User: A tyrosine on one helix of CtsR, a bacterial transcriptional regulator, faces two helices of a 66-residue minibinder. I want to follow what mutations do to this interface.
The target is: MQNRNISDIIEQYLKSILKESPSIEIKRSEIAQQFDCVPSQINYVIKTRFTVQNGYLVESKRGGGGYIRIEKVDLVDDAEYLNELIEYTGESITETDAFKVVQALYENHFLNRREANLILSTFNRNVLAFSDHEIEDIVRARILKSVINRLKCAD
The starting binder is: PIRFSPEEIEAIVRLLLRIGRERGMTASEFDDMLTEIAQQADYSDDFIDALAEALTEYERWEFLRQ

This is the structural model for those sequences.
């Protein structure tokens, strides 16, 4: 039997609440108190388990507000889902965040593994090689959105 | 909250990624290690963000080498 860590327990609790509502706001300190853990553990769980590749969008204020908003993305409508990924990508995207988007496309069967690997290879840091990382992130976002828009076309 | 300098965070993350790769951890095992670290103290948001990013980087590394 695989050990269940505290991150798994907190994740399951929060996902059970999200089954009743597509969007929730939680207060980090209240969840930490409920599970008798340090508040930073809640941040870790949110950042690692409530990701775009798992079908969630998270908005939080830096450190101070205590509230985190979690939204479950509905996967029933492919076009709506792909539009959410375009919005997540934005005008610029880091290599790490772009991987999350490609992984989401793979996990939801918009891409197979070969396609995902090829796309990732086109915009990794070593290939883009801009001295200005801000320009690199802008170019990466444009490439990724082009791919997603192509996926919205019926084949 | 316990806070590290940007230089300390970079060094810690680099070490954790190296440990995971050298020990052949799955991404799940790497997450377990990071969970244990995150439980030890109330760390600053920037350190927790870095741990979460390290997990994503480890997942990316695992994905690309398959």
């Amino acid at each position: 039997m695989q050990n269940r860590n505290i991150s798994d327990i907190i994740e399951q609790y929060l996902k059970s609440i999200l089954k009743e509502s597509p969007s929730i706001e939680i207060k980090r300190s209240e969840i930490a108190q409920q599970f008798d853990c340090v508040p930073s553990q809640i941040n870790y769980v949110i950042k690692t388990r409530f990701t775009v590749q798992n079908g969630y969008l998270v908005e939080s204020k830096r450190g101070g507000g205590g509230y985190i908003r979690i939204e479950k993305v509905d996967l029933v409508d492919d076009a709506e889902y792909l539009n959410e990924l375009i919005e997540y990508t934005g005008e610029s995207i880091t290599e790490t965040d772009a991987f999350k988007v490609v992984q989401a496309l793979y996990e939801n069967h918009f891409l197979n593994r070969r396609e995902a690997n090829l796309i990732l290879s086109t915009f990794n840091r070593n290939v883009l090689a801009f001295s200005d990382h801000e320009i690199e992130d802008i170019v990466r976002a444009r490439i990724l959105k082009s791919v997603i828009n192509r996926l919205k076309c019926a084949d | 909250p316990i806070r590290f300098s940007p230089e300390e965070i970079e060094a810690i993350v680099r070490l954790l990624l190296r440990i995971g790769r050298e020990r052949g951890m799955t991404a799940s095992e790497f997450d377990d290690m990071l969970t244990e670290i995150a439980q030890q103290a109330d760390y600053s948001d920037d350190f927790i963000d870095a741990l979460a990013e390290a997990l994503t980087e480890y997942e990316r590394w695992e994905f690309l080498r398959q």

Model: That tyrosine is the target's Y44, met by binder helices 2 and 3. All the structures and binding effects here come from computation, not measurement. Each variant is compared with the running best, initially the starting binder.

User: True or false: E59N with F63A, in helix 3, weakens binding.

Model: False; predicted binding barely shifts. Position 59 hardly touches the target either way. A63 gives up the phenylalanine's contacts with target F99, Y106, R113 and A116, and the contacts don't explain why that costs so little.

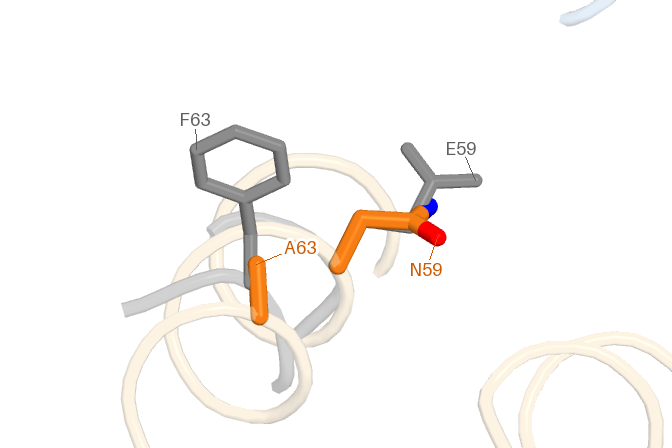
F63A and E59N, with the old binder laid onto the new pose and no target residue near enough to draw; close-ups show old side chains gray, new ones orange and target residues blue. Each close-up shows one of several predicted models, with close polar atoms joined by dashes; some don't hold up in repeat predictions, and the text doesn't count them.

User: Is binding impaired by D42E with Y43N, in the loop between helices 2 and 3?

Model: Yes, it's predicted to be impaired. Binder D42 rests against target V38 and P39, and both loop residues hydrogen-bond to target S40. Their replacements only graze these partners, suggesting that the loop fits less closely.

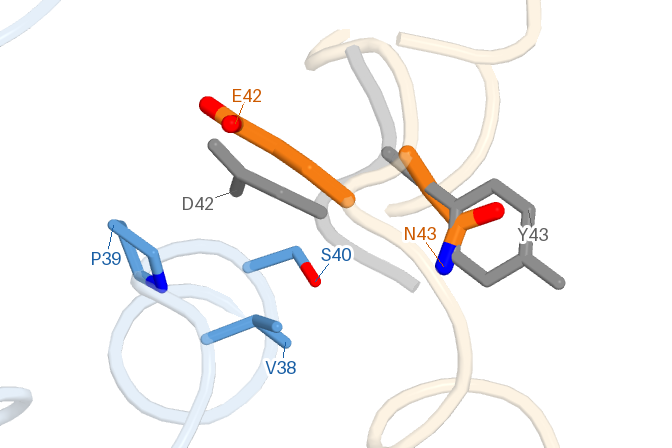
D42E and Y43N beside target V38, P39 and S40.

User: With A38T in helix 2, would the binder hold on more firmly?

Model: Yes, more firmly in the prediction, making this the running best. Threonine keeps alanine's contact with target Y44 and adds a hydrogen bond to target Q41. The larger side chain probably makes better use of the space between them.

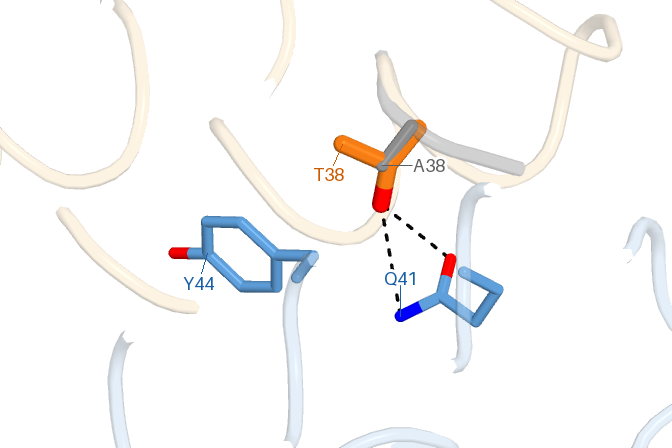
A38T beside target Q41 and Y44.

User: Does it bind better with T35D in helix 2 and I48M in helix 3?

Model: No, it's predicted to be far worse, with no reliable pose. In the running best, T35 hydrogen-bonds to target S7, and I48 nestles against target S40, N43 and Y44. An added charge or the loss of a branched side chain could disturb that fit, but the effects can't be separated.

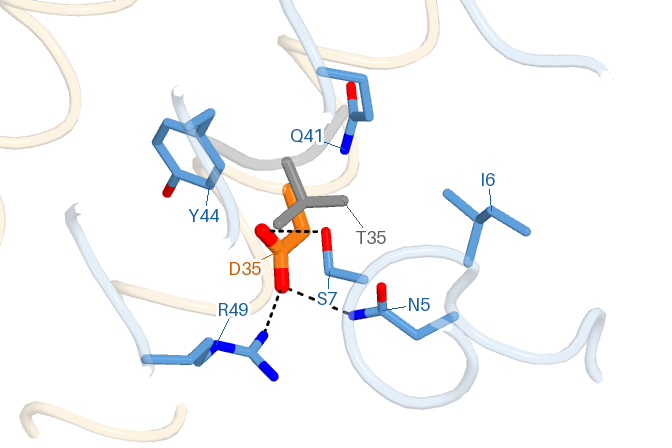
T35D near target N5, S7, Q41 and Y44.

User: True or false: D31N in helix 2 with D49S in helix 3 weakens binding.

Model: True, predicted binding is far weaker. Binder N31 still hydrogen-bonds to target Y44 but loses aspartate's links to target N5 and R49. Binder S49 trades a salt bridge with target K47 for a hydrogen bond. Removing both charge pairs may be the cause.

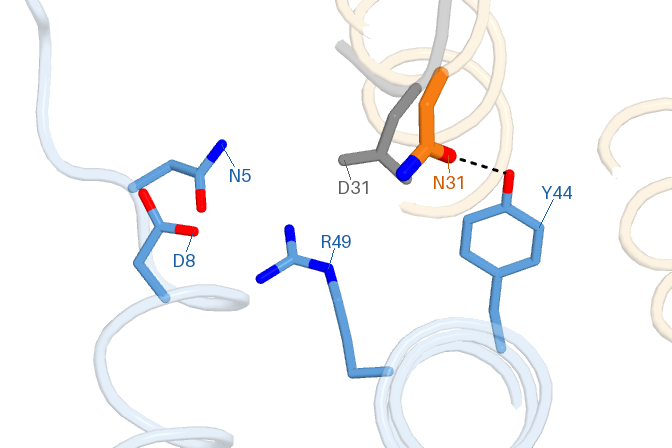
D31N near target N5, D8, Y44 and R49.

User: Is binding impaired by E59M with R60W, in helix 3?

Model: No, it's predicted to be preserved. Position 59 remains marginal. Tryptophan gives up arginine's salt bridge with target E95 but lies against target F99 and L120, perhaps an even exchange.

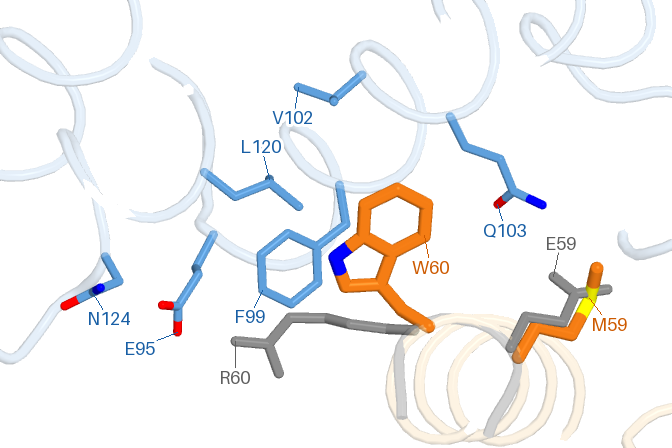
R60W and E59M near target E95, F99, Q103 and L120.

User: Would S28D with T38V, both in helix 2, give a firmer hold?

Model: No, the modelled hold is about as firm as before. Position 28 has no lasting target contact either way. Valine matches threonine's shape and touches target Q41 and Y44 without the hydrogen bond, suggesting that filling this space matters more than the hydroxyl.

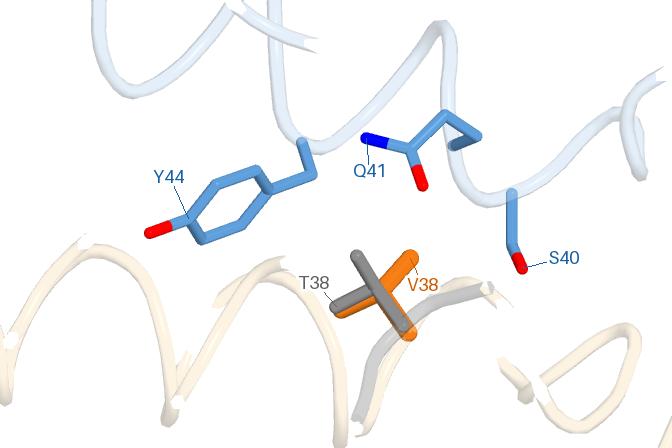
T38V beside target S40, Q41 and Y44.

User: Does it bind better with Y43L in the loop?

Model: No, about the same by prediction. This position hydrogen-bonds to target S40 through its backbone, which leucine does too, so the ring seems dispensable.

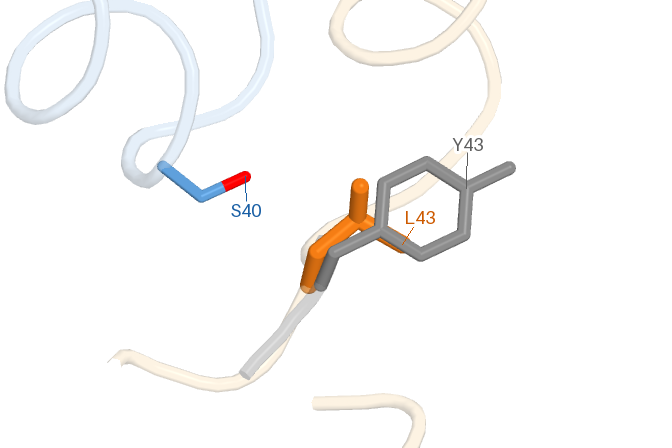
Y43L beside target S40.

User: True or false: D31E in helix 2 with E53A in helix 3 weakens binding.

Model: False; computed binding hardly moves. The longer glutamate keeps the hydrogen bonds to target N5 and Y44 and the salt bridge with target R49. Alanine removes only a glancing contact with target T96.

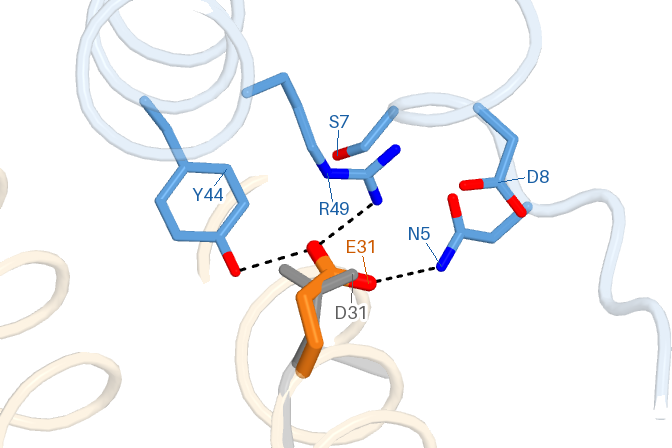
D31E near target N5, D8, Y44 and R49.

User: Is binding impaired by D49A with F63H, in helix 3?

Model: Yes, severely in the prediction, and no pose is trustworthy. Alanine cannot form the salt bridge with target K47, and histidine is more polar than the phenylalanine lying against target F99, Y106 and L120. Since the F63A variant holds up and both variants lacking binder D49 fare badly, the aspartate is the likelier culprit, though neither isolates it.

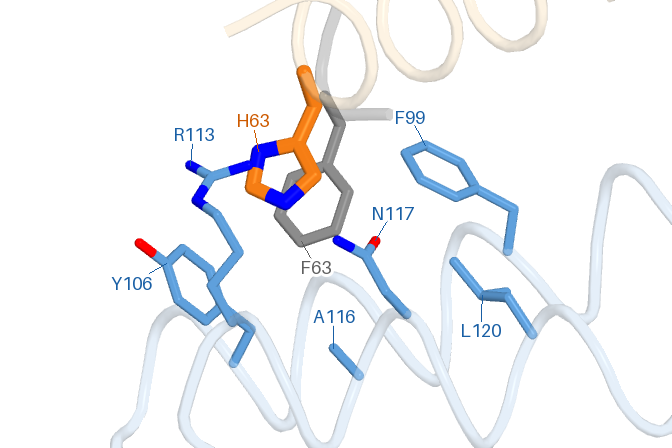
F63H laid onto the running best's pose, near target F99, Y106, R113 and L120.

User: With D31W in helix 2, would the binder hold on more firmly?

Model: No, the expected hold is about the same. Tryptophan loses the salt bridge with target R49 but spreads over target S7, D8, Y44 and R49, hydrogen-bonding to Y44 and T48. That broader contact may compensate, so a charge here appears optional.

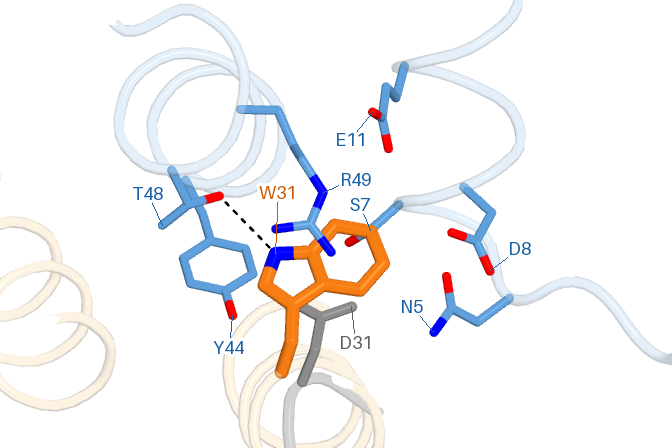
D31W near target S7, D8, Y44, T48 and R49.

User: Does it bind better with R60H in helix 3?

Model: No, predicted binding is about the same. Histidine stays against target F99 without the salt bridge to target E95, which again seems to contribute little.

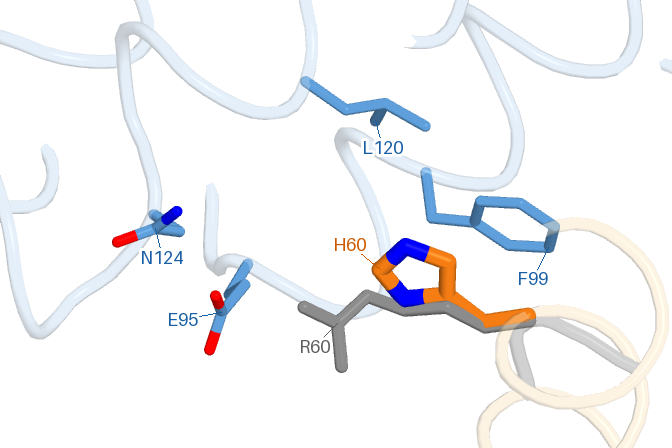
R60H near target E95, F99 and L120.

User: True or false: T35N with T38L, in helix 2, weakens binding.

Model: False, it's predicted to strengthen, and this becomes the running best. Asparagine keeps threonine's hydrogen bond to target S7 and adds bonds to the S7 backbone and target Q41, as an amide can both donate and accept. Leucine gives up its position's hydrogen bond to Q41 but presses against it and target Y44. The two may be sharing polar and nonpolar work, so neither gets sole credit.

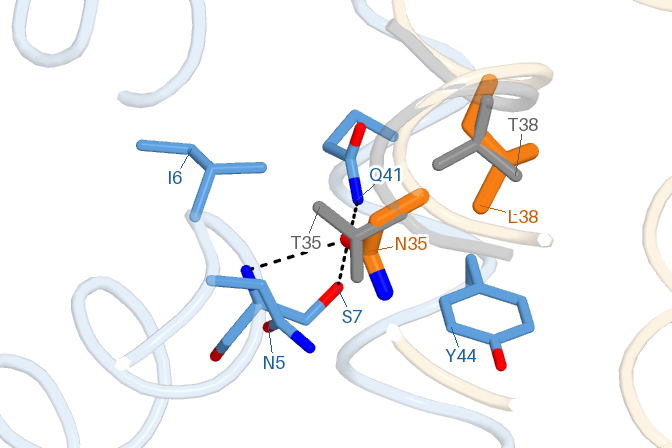
T35N and T38L near target N5, S7, Q41 and Y44.

User: Is binding impaired by I12L in helix 1?

Model: No, it's expected to be preserved. The swap is conservative, and neither side chain makes lasting contact with the target.

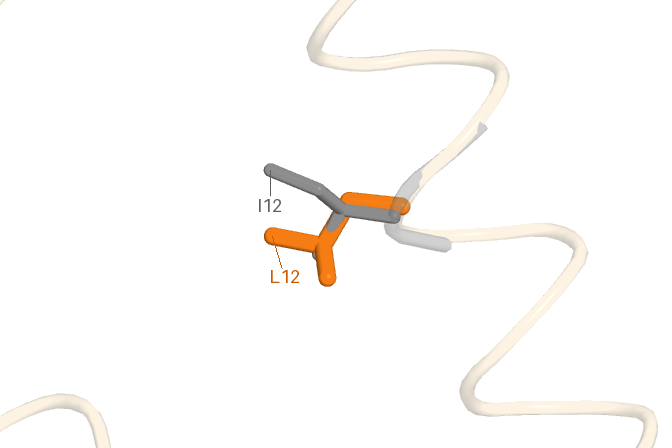
I12L, with no target residue near enough to draw.

User: Would L51I with E57M, in helix 3, give a firmer hold?

Model: No, the prediction stays about level. Isoleucine covers target Y44 as leucine does. Methionine settles against target T96, which glutamate only brushes, with no evident benefit.

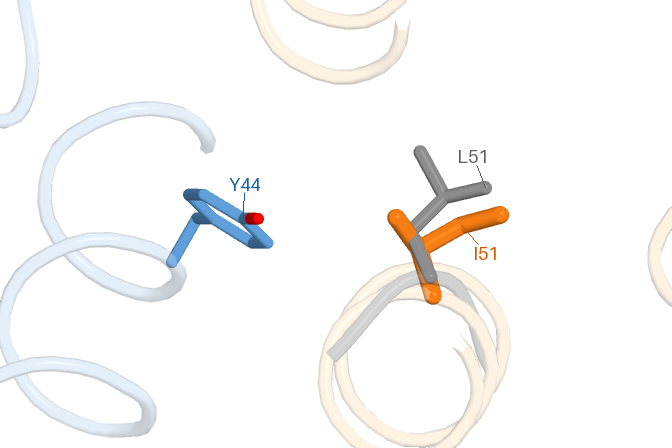
L51I beside target Y44.

User: Does it bind better with D31E in helix 2 and F63Y in helix 3?

Model: No, it's predicted to be worse. Glutamate keeps the salt bridge with target R49 but loses the bond to target N5. Tyrosine hydrogen-bonds to target N117 while leaving target Y106, R113 and A116. Elsewhere, binder L34 and L55 lose contact with target Y44 and T48. The hydroxyl may shift the fit, since the earlier D31E variant is tolerated, but it isn't tested alone.

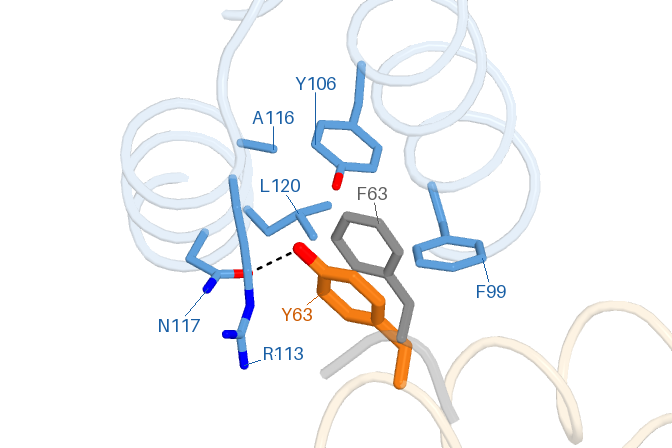
F63Y near target F99, Y106, R113, N117 and L120.

User: True or false: D32N in helix 2 with R60M in helix 3 weakens binding.

Model: False, predicted binding is stronger, giving a new running best. Asparagine keeps the hydrogen bond to target N5 and removes a negative charge near target D8, possibly easing repulsion. Methionine lies against target E95 and F99 without arginine's salt bridge. The contacts change too little to show which mutation helps.

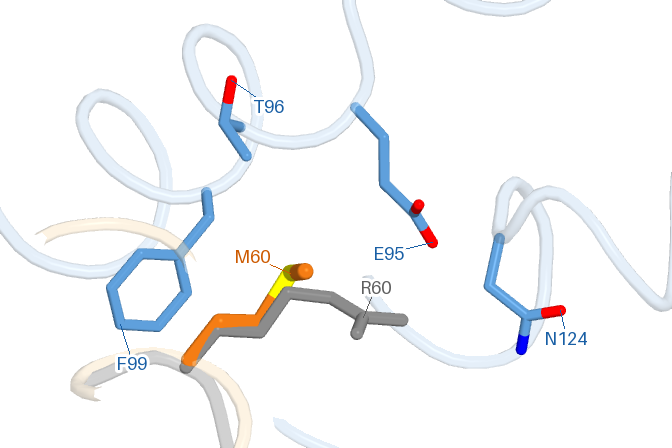
R60M near target E95, T96 and F99.

User: Which design is best overall, and what does this target want?

Model: That last variant, carrying D32N, T35N, A38L and R60M, is predicted to bind far better than the start, with a confidently modelled interface.
Its sequence is: PIRFSPEEIEAIVRLLLRIGRERGMTASEFDNMLNEILQQADYSDDFIDALAEALTEYEMWEFLRQ

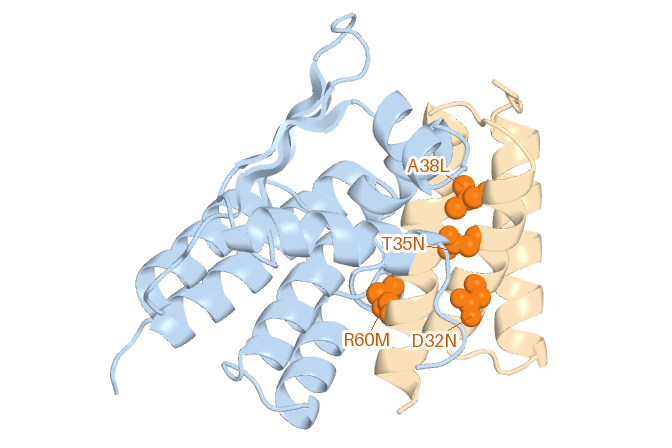
The final complex, with the target pale blue, the binder pale orange and side chains that differ from the start as orange spheres.

The predictions favor nonpolar side chains around target Y44, at binder positions 34, 38, 48 and 51, with something larger than alanine at 38. Alongside them, they favor neutral amides at binder 32 and 35, bonding to target N5, S7 and Q41. They also favor keeping binder D42 against target S40 and binder D49 paired with target K47, although those positions are changed only in pairs.

Binder 31 accepts aspartate, glutamate or tryptophan beside target Y44 and R49. Near target F99, the best design has methionine at 60, where no charge seems needed, and phenylalanine at 63, although the alanine variant holds up.

The combinations to avoid, on these predictions, are those that remove the acid at binder 49, put a polar ring at 63, or pair T35D with I48M or D42E with Y43N.